Side-chain edits to a minibinder against a DUF6950 family protein

A tryptophan on a strand near the C-terminus was the most distinctive residue of the site on the target, a DUF6950 family protein from Sphingomonadales. It shared that strand with a phenylalanine, close to a helical surface bearing several leucines. The binder was a helical miniprotein of 89 residues. All structures and binding effects described here were predicted by computation, and none was measured in an experiment.

Target sequence: MAGLVSDPVTAELRRWASEPFGLADDNCGLAVLAYVERALSTPAPAWLSVRLFGRRAARKMIRDRRAFIDASLLAMQQLGCAPTEHPLRGDVGLVDLDGSGLTACICLGNDRWAARGDRAVVIQSAEPAFAWRVPCPRP

Starting binder: DEDIGEFLEEHRKQFAERYGIDWDALKSGSPEEVISIFASLYKKNSKVSLAQLAQILYSIFSNSRRLASSKFGRLNPKELLRAVRKLAQ

Predicted complex (target, then binder):
């Protein structure tokens, strides 16, 4: 009789590994936003994903690092994820990944960060440019 | 349909009000004056969240042409916080 609760990070990474990076959700910001919604067990307001990370907004953000940062700041404020200096496993952040630039990531712990890439989950040790506490209920 | 910029400006204003920072000084001050204001806050208030301070600094320096064109406007939040801490020493 064992608990079958997996942590939200493991569940999300499994999802990233098994699902096509896809037609409806094709940027790192939406991938991390979906993770935060699941980890909080609370959907974000519908306008937030469309206005901040929808297809038109995402095209602008790919070419405009500041627009991506601004959207991320607003999203984290609206979801109640406070800034943190000391990210823990399950927190999220923006990390300047080698070869990819500033990317939305999930903290794995021990300064390791995971991002959803086109073909694989990208994992890198790095200091984040921004980090936020995801106040998820734990099993 | 609120503009992202308006939300973020209101957030900056609320931060300034919480810590007694002159909003007009943030809006019109030189880059060095803005850094000095935050250095004073850092010295005086041991309970301010350093991560929040860093993100507010970034938000301020990225949302004004005057500040964004300065040497501080290219810095990320941690680098901006370091500049504040160095001045506060």

At the start, helix 1 of the binder lay against the target's helical surface, while helices 4 and 6 met its strand and nearby loops. Each trial edited the best design so far, called the parent.

Trial 1 combined Asp1→Ser with Ala51→Gln and gave a much poorer predicted binder. The binder's N-terminal Asp1 had formed a salt bridge with target Arg51, and its Ala51, in helix 4, had rested on the target loop of Pro83, Thr84 and Glu85. The variant could not be placed reliably on the target. Serine removed a charge and glutamine may have crowded the loop, but the two effects could not be separated.

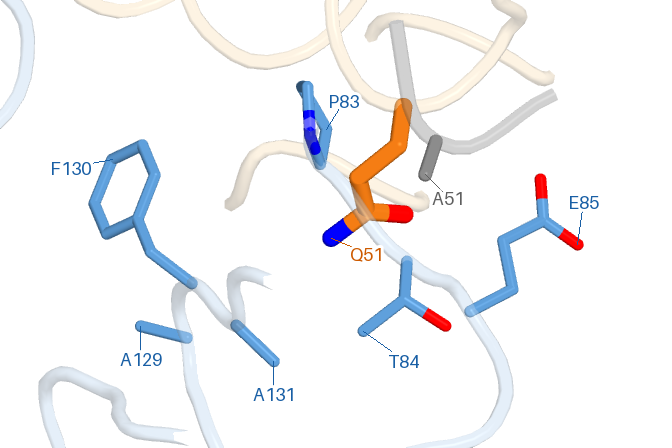
Ala51→Gln near target Pro83, Thr84 and Glu85, with the old side chain in gray, the new one in orange and target residues in blue. The close-ups each come from a single predicted structure, whose polar contacts are dashed; the text counts only contacts that most of the models share.

In trial 2, Gln55→Lys and Arg82→His were together predicted to be strongly deleterious. Binder Gln55, in helix 4, had fitted among target Leu73, Pro83, Phe130 and Trp132 and hydrogen-bonded to the tryptophan. Binder Arg82, in helix 6, had no lasting contact. No dependable complex emerged, possibly because lysine brought a charge into nonpolar surroundings and could not accept a hydrogen bond.

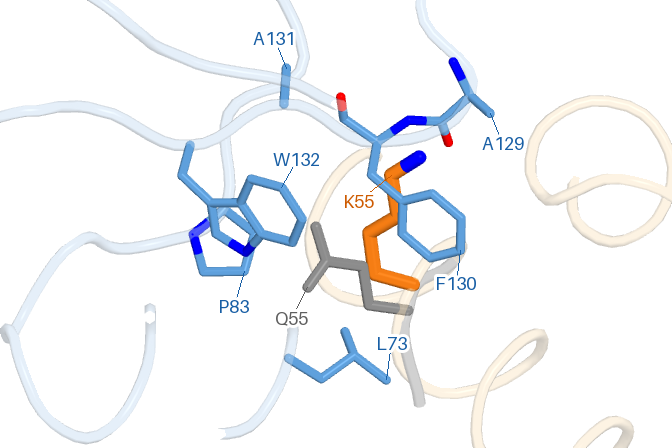
Gln55→Lys, overlaid on the parent's pose, among target Leu73, Pro83, Phe130 and Trp132.

Trial 3 made the single edit Asn63→Glu, and the result was a far poorer predicted binder. Asn63, in binder helix 4, had not engaged the target consistently, yet the variant's binding mode was uncertain. The contacts did not explain this, although repulsion from nearby target Asp70 was one possibility.

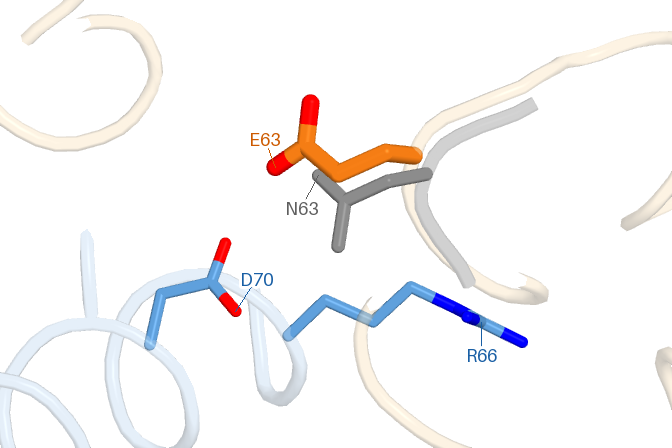
Asn63→Glu with target Arg66 and Asp70.

Gln52→Tyr, in trial 4, was predicted to be highly deleterious. The glutamine, also in binder helix 4, had only grazed target Pro83, and with tyrosine there the binder found no well-defined position. A rigid aromatic ring may have been too bulky for this edge of the interface.

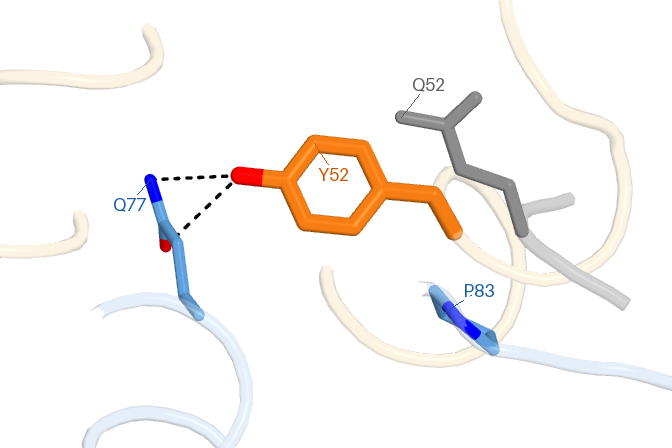
Gln52→Tyr with target Gln77 and Pro83.

Trial 5 paired Ile4→Pro with Gln52→Asn and yielded a much poorer predicted binder. Ile4, in binder helix 1, had lain against target Leu52, Asp70 and Leu74, whereas binder Gln52 had only its light touch on target Pro83. The new complex was too uncertain to interpret. Proline could have reduced the nonpolar packing and distorted the helix, though the asparagine may also have contributed.

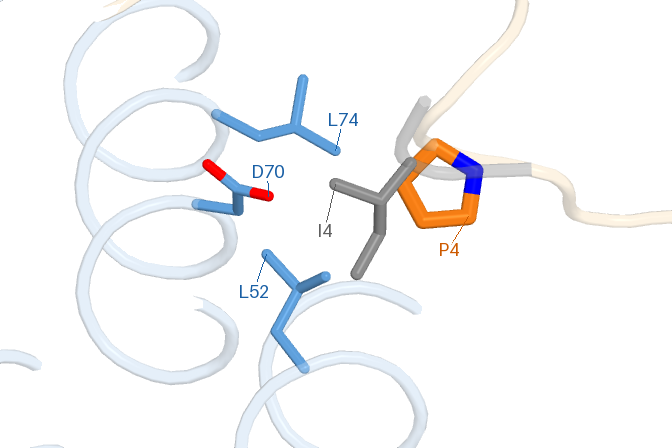
Ile4→Pro, overlaid on the parent's pose, with target Leu52, Asp70 and Leu74.

In trial 6, Gln55→Asn with Pro77→Met was predicted to be strongly deleterious. Both original residues had touched target Phe130, Pro77 doing so from binder helix 6, and the variant had no trustworthy placement. Asparagine kept the amide but was perhaps too short to reach target Trp132, while methionine exchanged a compact ring for a long, flexible chain.

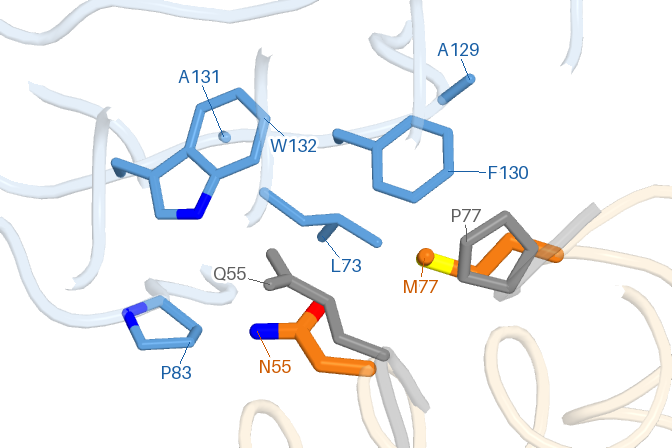
Gln55→Asn and Pro77→Met, overlaid on the parent's pose, with target Leu73, Phe130 and Trp132.

Phe7→Trp and Ser62→Phe, in trial 7, produced a far poorer predicted binder. Phe7, in binder helix 1, had leaned on target Leu74, and Ser62, in helix 4, on target Arg66. How the variant would sit was unresolved. Both edits added bulk at existing contacts, so either might have held the surfaces apart.

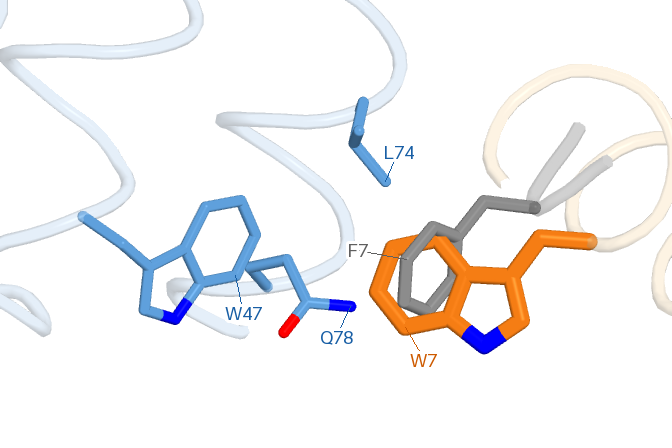
Phe7→Trp, overlaid on the parent's pose, with target Trp47, Leu74 and Gln78.

Trial 8 combined Leu50→Ala with Asn76→Thr and gave a better predicted binder. Leu50, in binder helix 4, had pressed against target Glu85, which the alanine only brushed. Position 76, in a binder loop, had no persistent contact before or after. Withdrawing a large nonpolar group from a carboxylate may have helped, but neither edit was tested alone. Both were carried into the new parent.

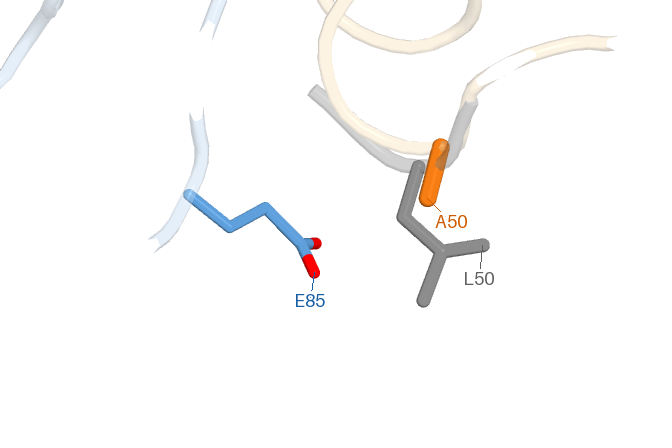
Leu50→Ala beside target Glu85.

In trial 9, Leu8→Lys and Lys78→Asn were jointly predicted to be highly deleterious. Leu8, in binder helix 1, had nestled against target Asp70, Leu73 and Leu74, and Lys78, in helix 6, had formed a salt bridge with target Glu127. No credible arrangement was found for the variant. The pair removed that bridge and put a charge against two leucines, the latter plausibly a costly mismatch.

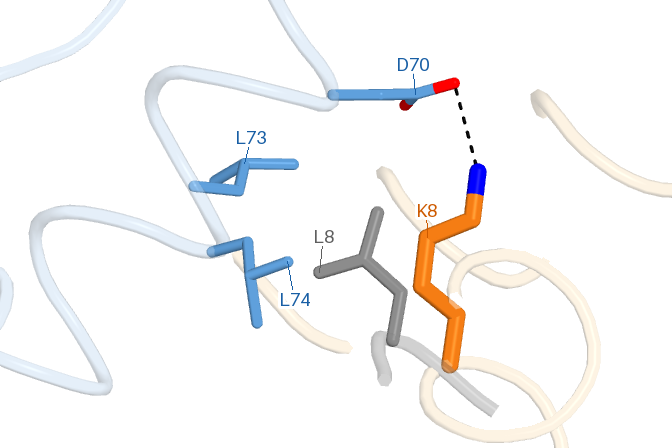
Leu8→Lys with target Asp70, Leu73 and Leu74.

Trial 10, Tyr58→Ile with Pro77→Phe, led to a much poorer predicted binder. Tyr58, in binder helix 4, had spanned target Ile69 and Phe130, and binder Pro77 had also met Phe130. The variant could not be positioned with confidence. Isoleucine may have lacked the reach of tyrosine, or phenylalanine may have overfilled the space that proline occupied.

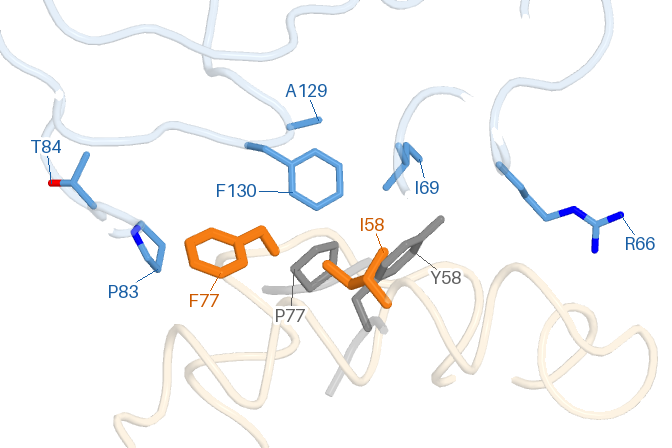
Tyr58→Ile and Pro77→Phe with target Arg66, Ile69 and Phe130.

Gly5→Ser, in trial 11, was predicted to be neutral. Neither residue at this position in binder helix 1 made steady contact with the target, so the small polar side chain apparently had little to gain or disturb. The parent was kept.

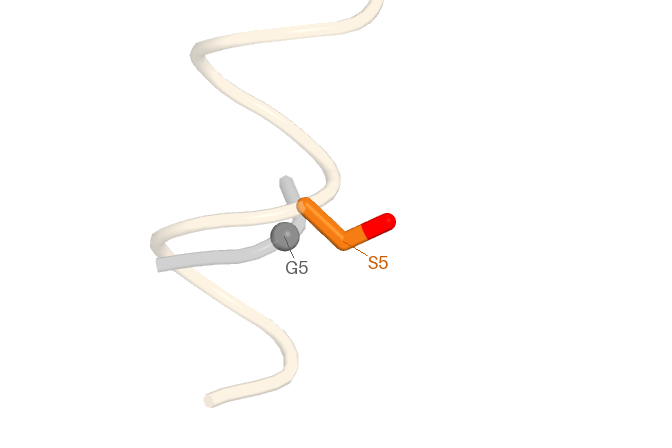
Gly5→Ser, with no target residue near enough to be drawn.

Trial 12 introduced Lys78→Phe, which made a better predicted binder. The salt bridge to target Glu127 disappeared. In its place the phenylalanine settled against target Glu85, Pro128, Ala129 and Phe130, and its backbone hydrogen-bonded to that of Ala129. Binder Thr76 also came to rest on target Ala129, and binder Leu81 on target Glu85. Broad packing along the strand thus seemed to be worth more than an ion pair, which water readily competes with. This variant became the parent.

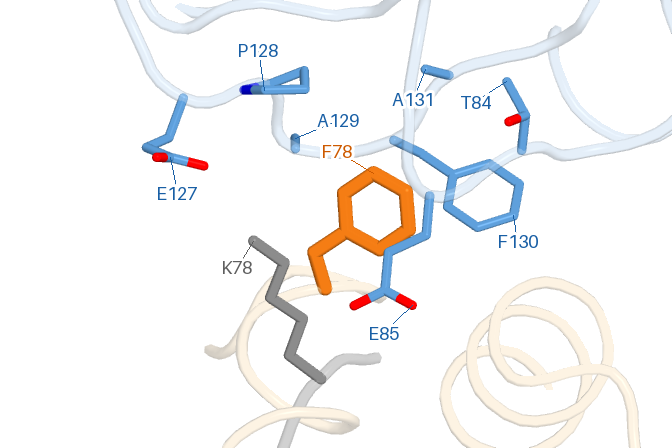
Lys78→Phe with target Glu85, Glu127, Pro128, Ala129 and Phe130.

In trial 13, Asp1→Leu with Gln55→Ala was predicted to be strongly deleterious. Leucine lost the salt bridge to target Arg51 and found no substitute, while alanine still touched target Leu73 but no longer reached Phe130. Binder Ile4 came away from target Leu74, and binder Phe78 from target Pro128 and Ala129. The interface appeared to have loosened in several places, despite a new hydrogen bond from binder Asn63 to target Asp70.

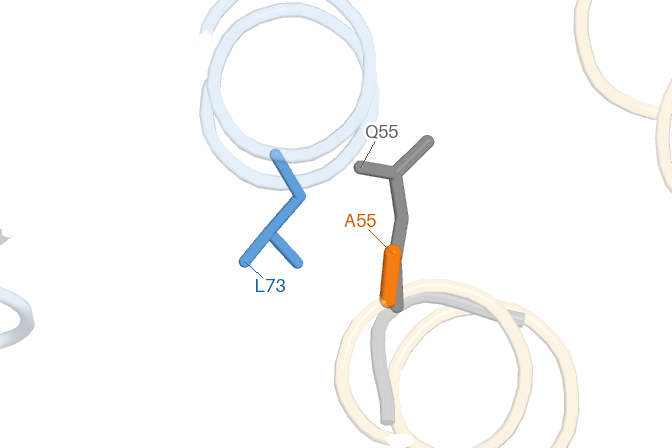
Gln55→Ala beside target Leu73, with the parent overlaid on the variant's pose.

Trial 14 paired Ala50→Pro with Phe78→Arg, giving a far poorer predicted binder. Proline skimmed target Glu85 much as alanine had. Arginine restored the salt bridge to target Glu127 but gave up the phenylalanine's packing and backbone hydrogen bond, and the contacts of binder Thr76 and Leu81 vanished too. Binder Ala51 gained contact with target Glu85, and binder Gln55 a hydrogen bond to the backbone of target Ala131, evidently without compensating. The result fitted a preference for an aromatic ring at position 78, although proline could also have strained helix 4.

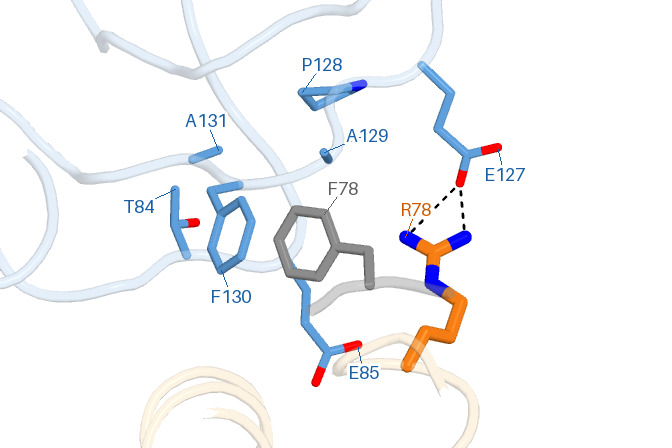
Phe78→Arg with target Glu85, Glu127, Pro128, Ala129 and Phe130.

Phe7→Met and Ser40→Glu, in trial 15, were together predicted to be beneficial. Binder Phe7 had touched target Leu74 and Gln77; methionine kept Leu74 and reached Trp47 instead of Gln77. Position 40, in binder helix 3, had no stable contact in either form. A flexible nonpolar chain may have fitted between the leucine and the indole ring better than a rigid aromatic, but an indirect effect of the glutamate could not be excluded. Both edits passed into the parent.

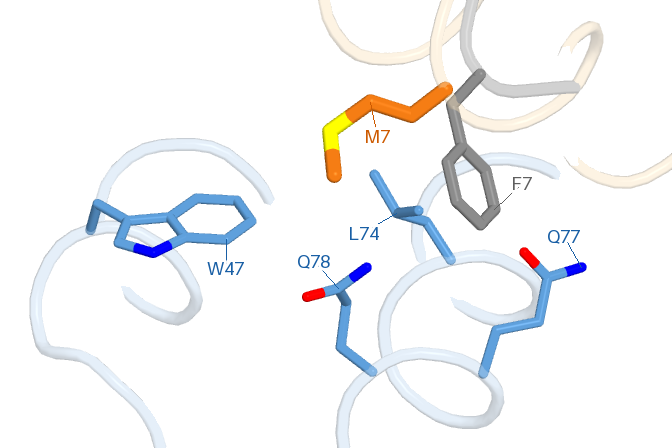
Phe7→Met with target Trp47, Leu74, Gln77 and Gln78.

In trial 16, His11→Ser was predicted to be neutral. The histidine, in binder helix 1, had both packed against and hydrogen-bonded to target Gln77. Serine preserved only the hydrogen bond, and binder Gln52 lost touch with target Pro83. A small polar group therefore seemed sufficient here, but the edit was not adopted.

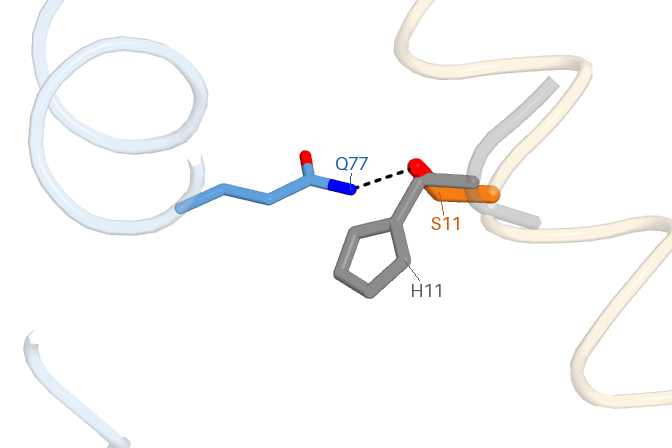
His11→Ser beside target Gln77.

Trial 17 combined Gly5→Ser with Ala68→Arg and gave an essentially unchanged predicted binder. Binder position 5 again stayed clear of the target. In binder helix 5, where alanine had made no regular contact, arginine lay against target Arg66. The added packing may have been offset by the closeness of two positive charges, and the parent was retained.

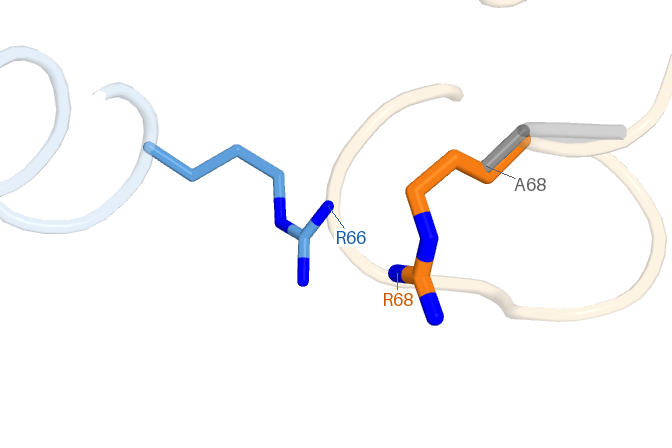
Ala68→Arg beside target Arg66.

In trial 18, Gln55→Leu with Arg82→Lys was predicted to be highly deleterious. Leucine still met target Leu73 and Phe130 but lost Pro83 and Trp132, including the hydrogen bond. Binder Leu8 also separated from target Leu73, and binder Tyr58 from target Phe130. Position 82 made no lasting contact with either side chain, which suggested, without proving, that the loss of the glutamine was responsible.

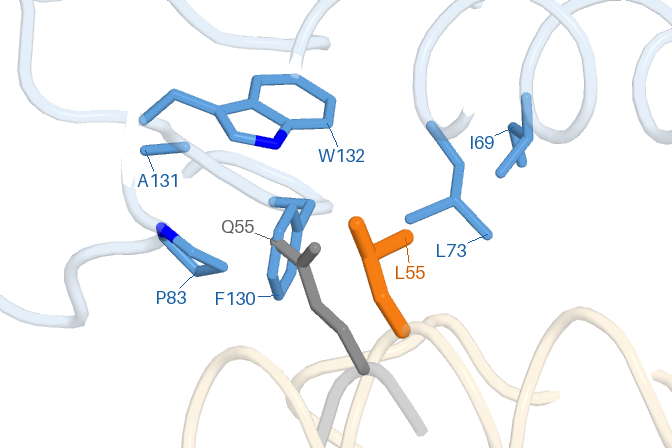
Gln55→Leu among target Leu73, Pro83, Phe130 and Trp132.

The best design overall came from trial 15 and carried Phe7→Met, Ser40→Glu, Leu50→Ala, Asn76→Thr and Lys78→Phe. It was a far better predicted binder than the starting design, and its interface was modelled with confidence. In that model, binder Asp3 rather than Asp1 paired with target Arg51, and binder Arg85 formed a salt bridge with target Glu85.

Final binder: DEDIGEMLEEHRKQFAERYGIDWDALKSGSPEEVISIFAELYKKNSKVSAAQLAQILYSIFSNSRRLASSKFGRLTPFELLRAVRKLAQ

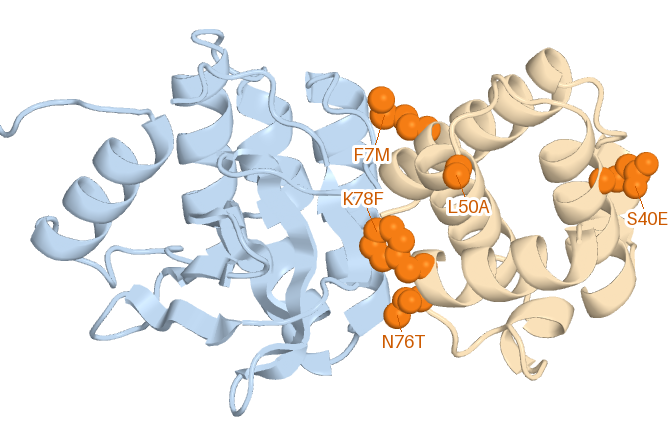
The final complex, with the target in pale blue, the binder in pale orange and side chains that differ from the start as orange spheres.

Taken together, the predictions favored a binder that covered two largely nonpolar patches. On the target's helices, Trp47, Leu52, Leu73 and Leu74 were matched by binder Ile4, Met7 and Leu8, with an acidic residue near target Arg51 and a hydrogen-bonding residue at binder position 11 for target Gln77. Around target Phe130, the favored binder residues were Tyr58, a compact Pro77 and an aromatic ring at position 78, which outperformed a salt-bridging lysine. Between the patches, binder Gln55 appeared to supply the length and amide needed to reach target Trp132; every variant replacing it fared much worse, though each carried a second edit. Small residues at binder positions 50 and 51 accompanied the better designs.

The predictions argued most directly against tyrosine at binder position 52 and glutamate at 63. On the weaker evidence of paired edits, they also disfavored proline at 4, lysine at 8 and added bulk at 7, 51, 62 or 77.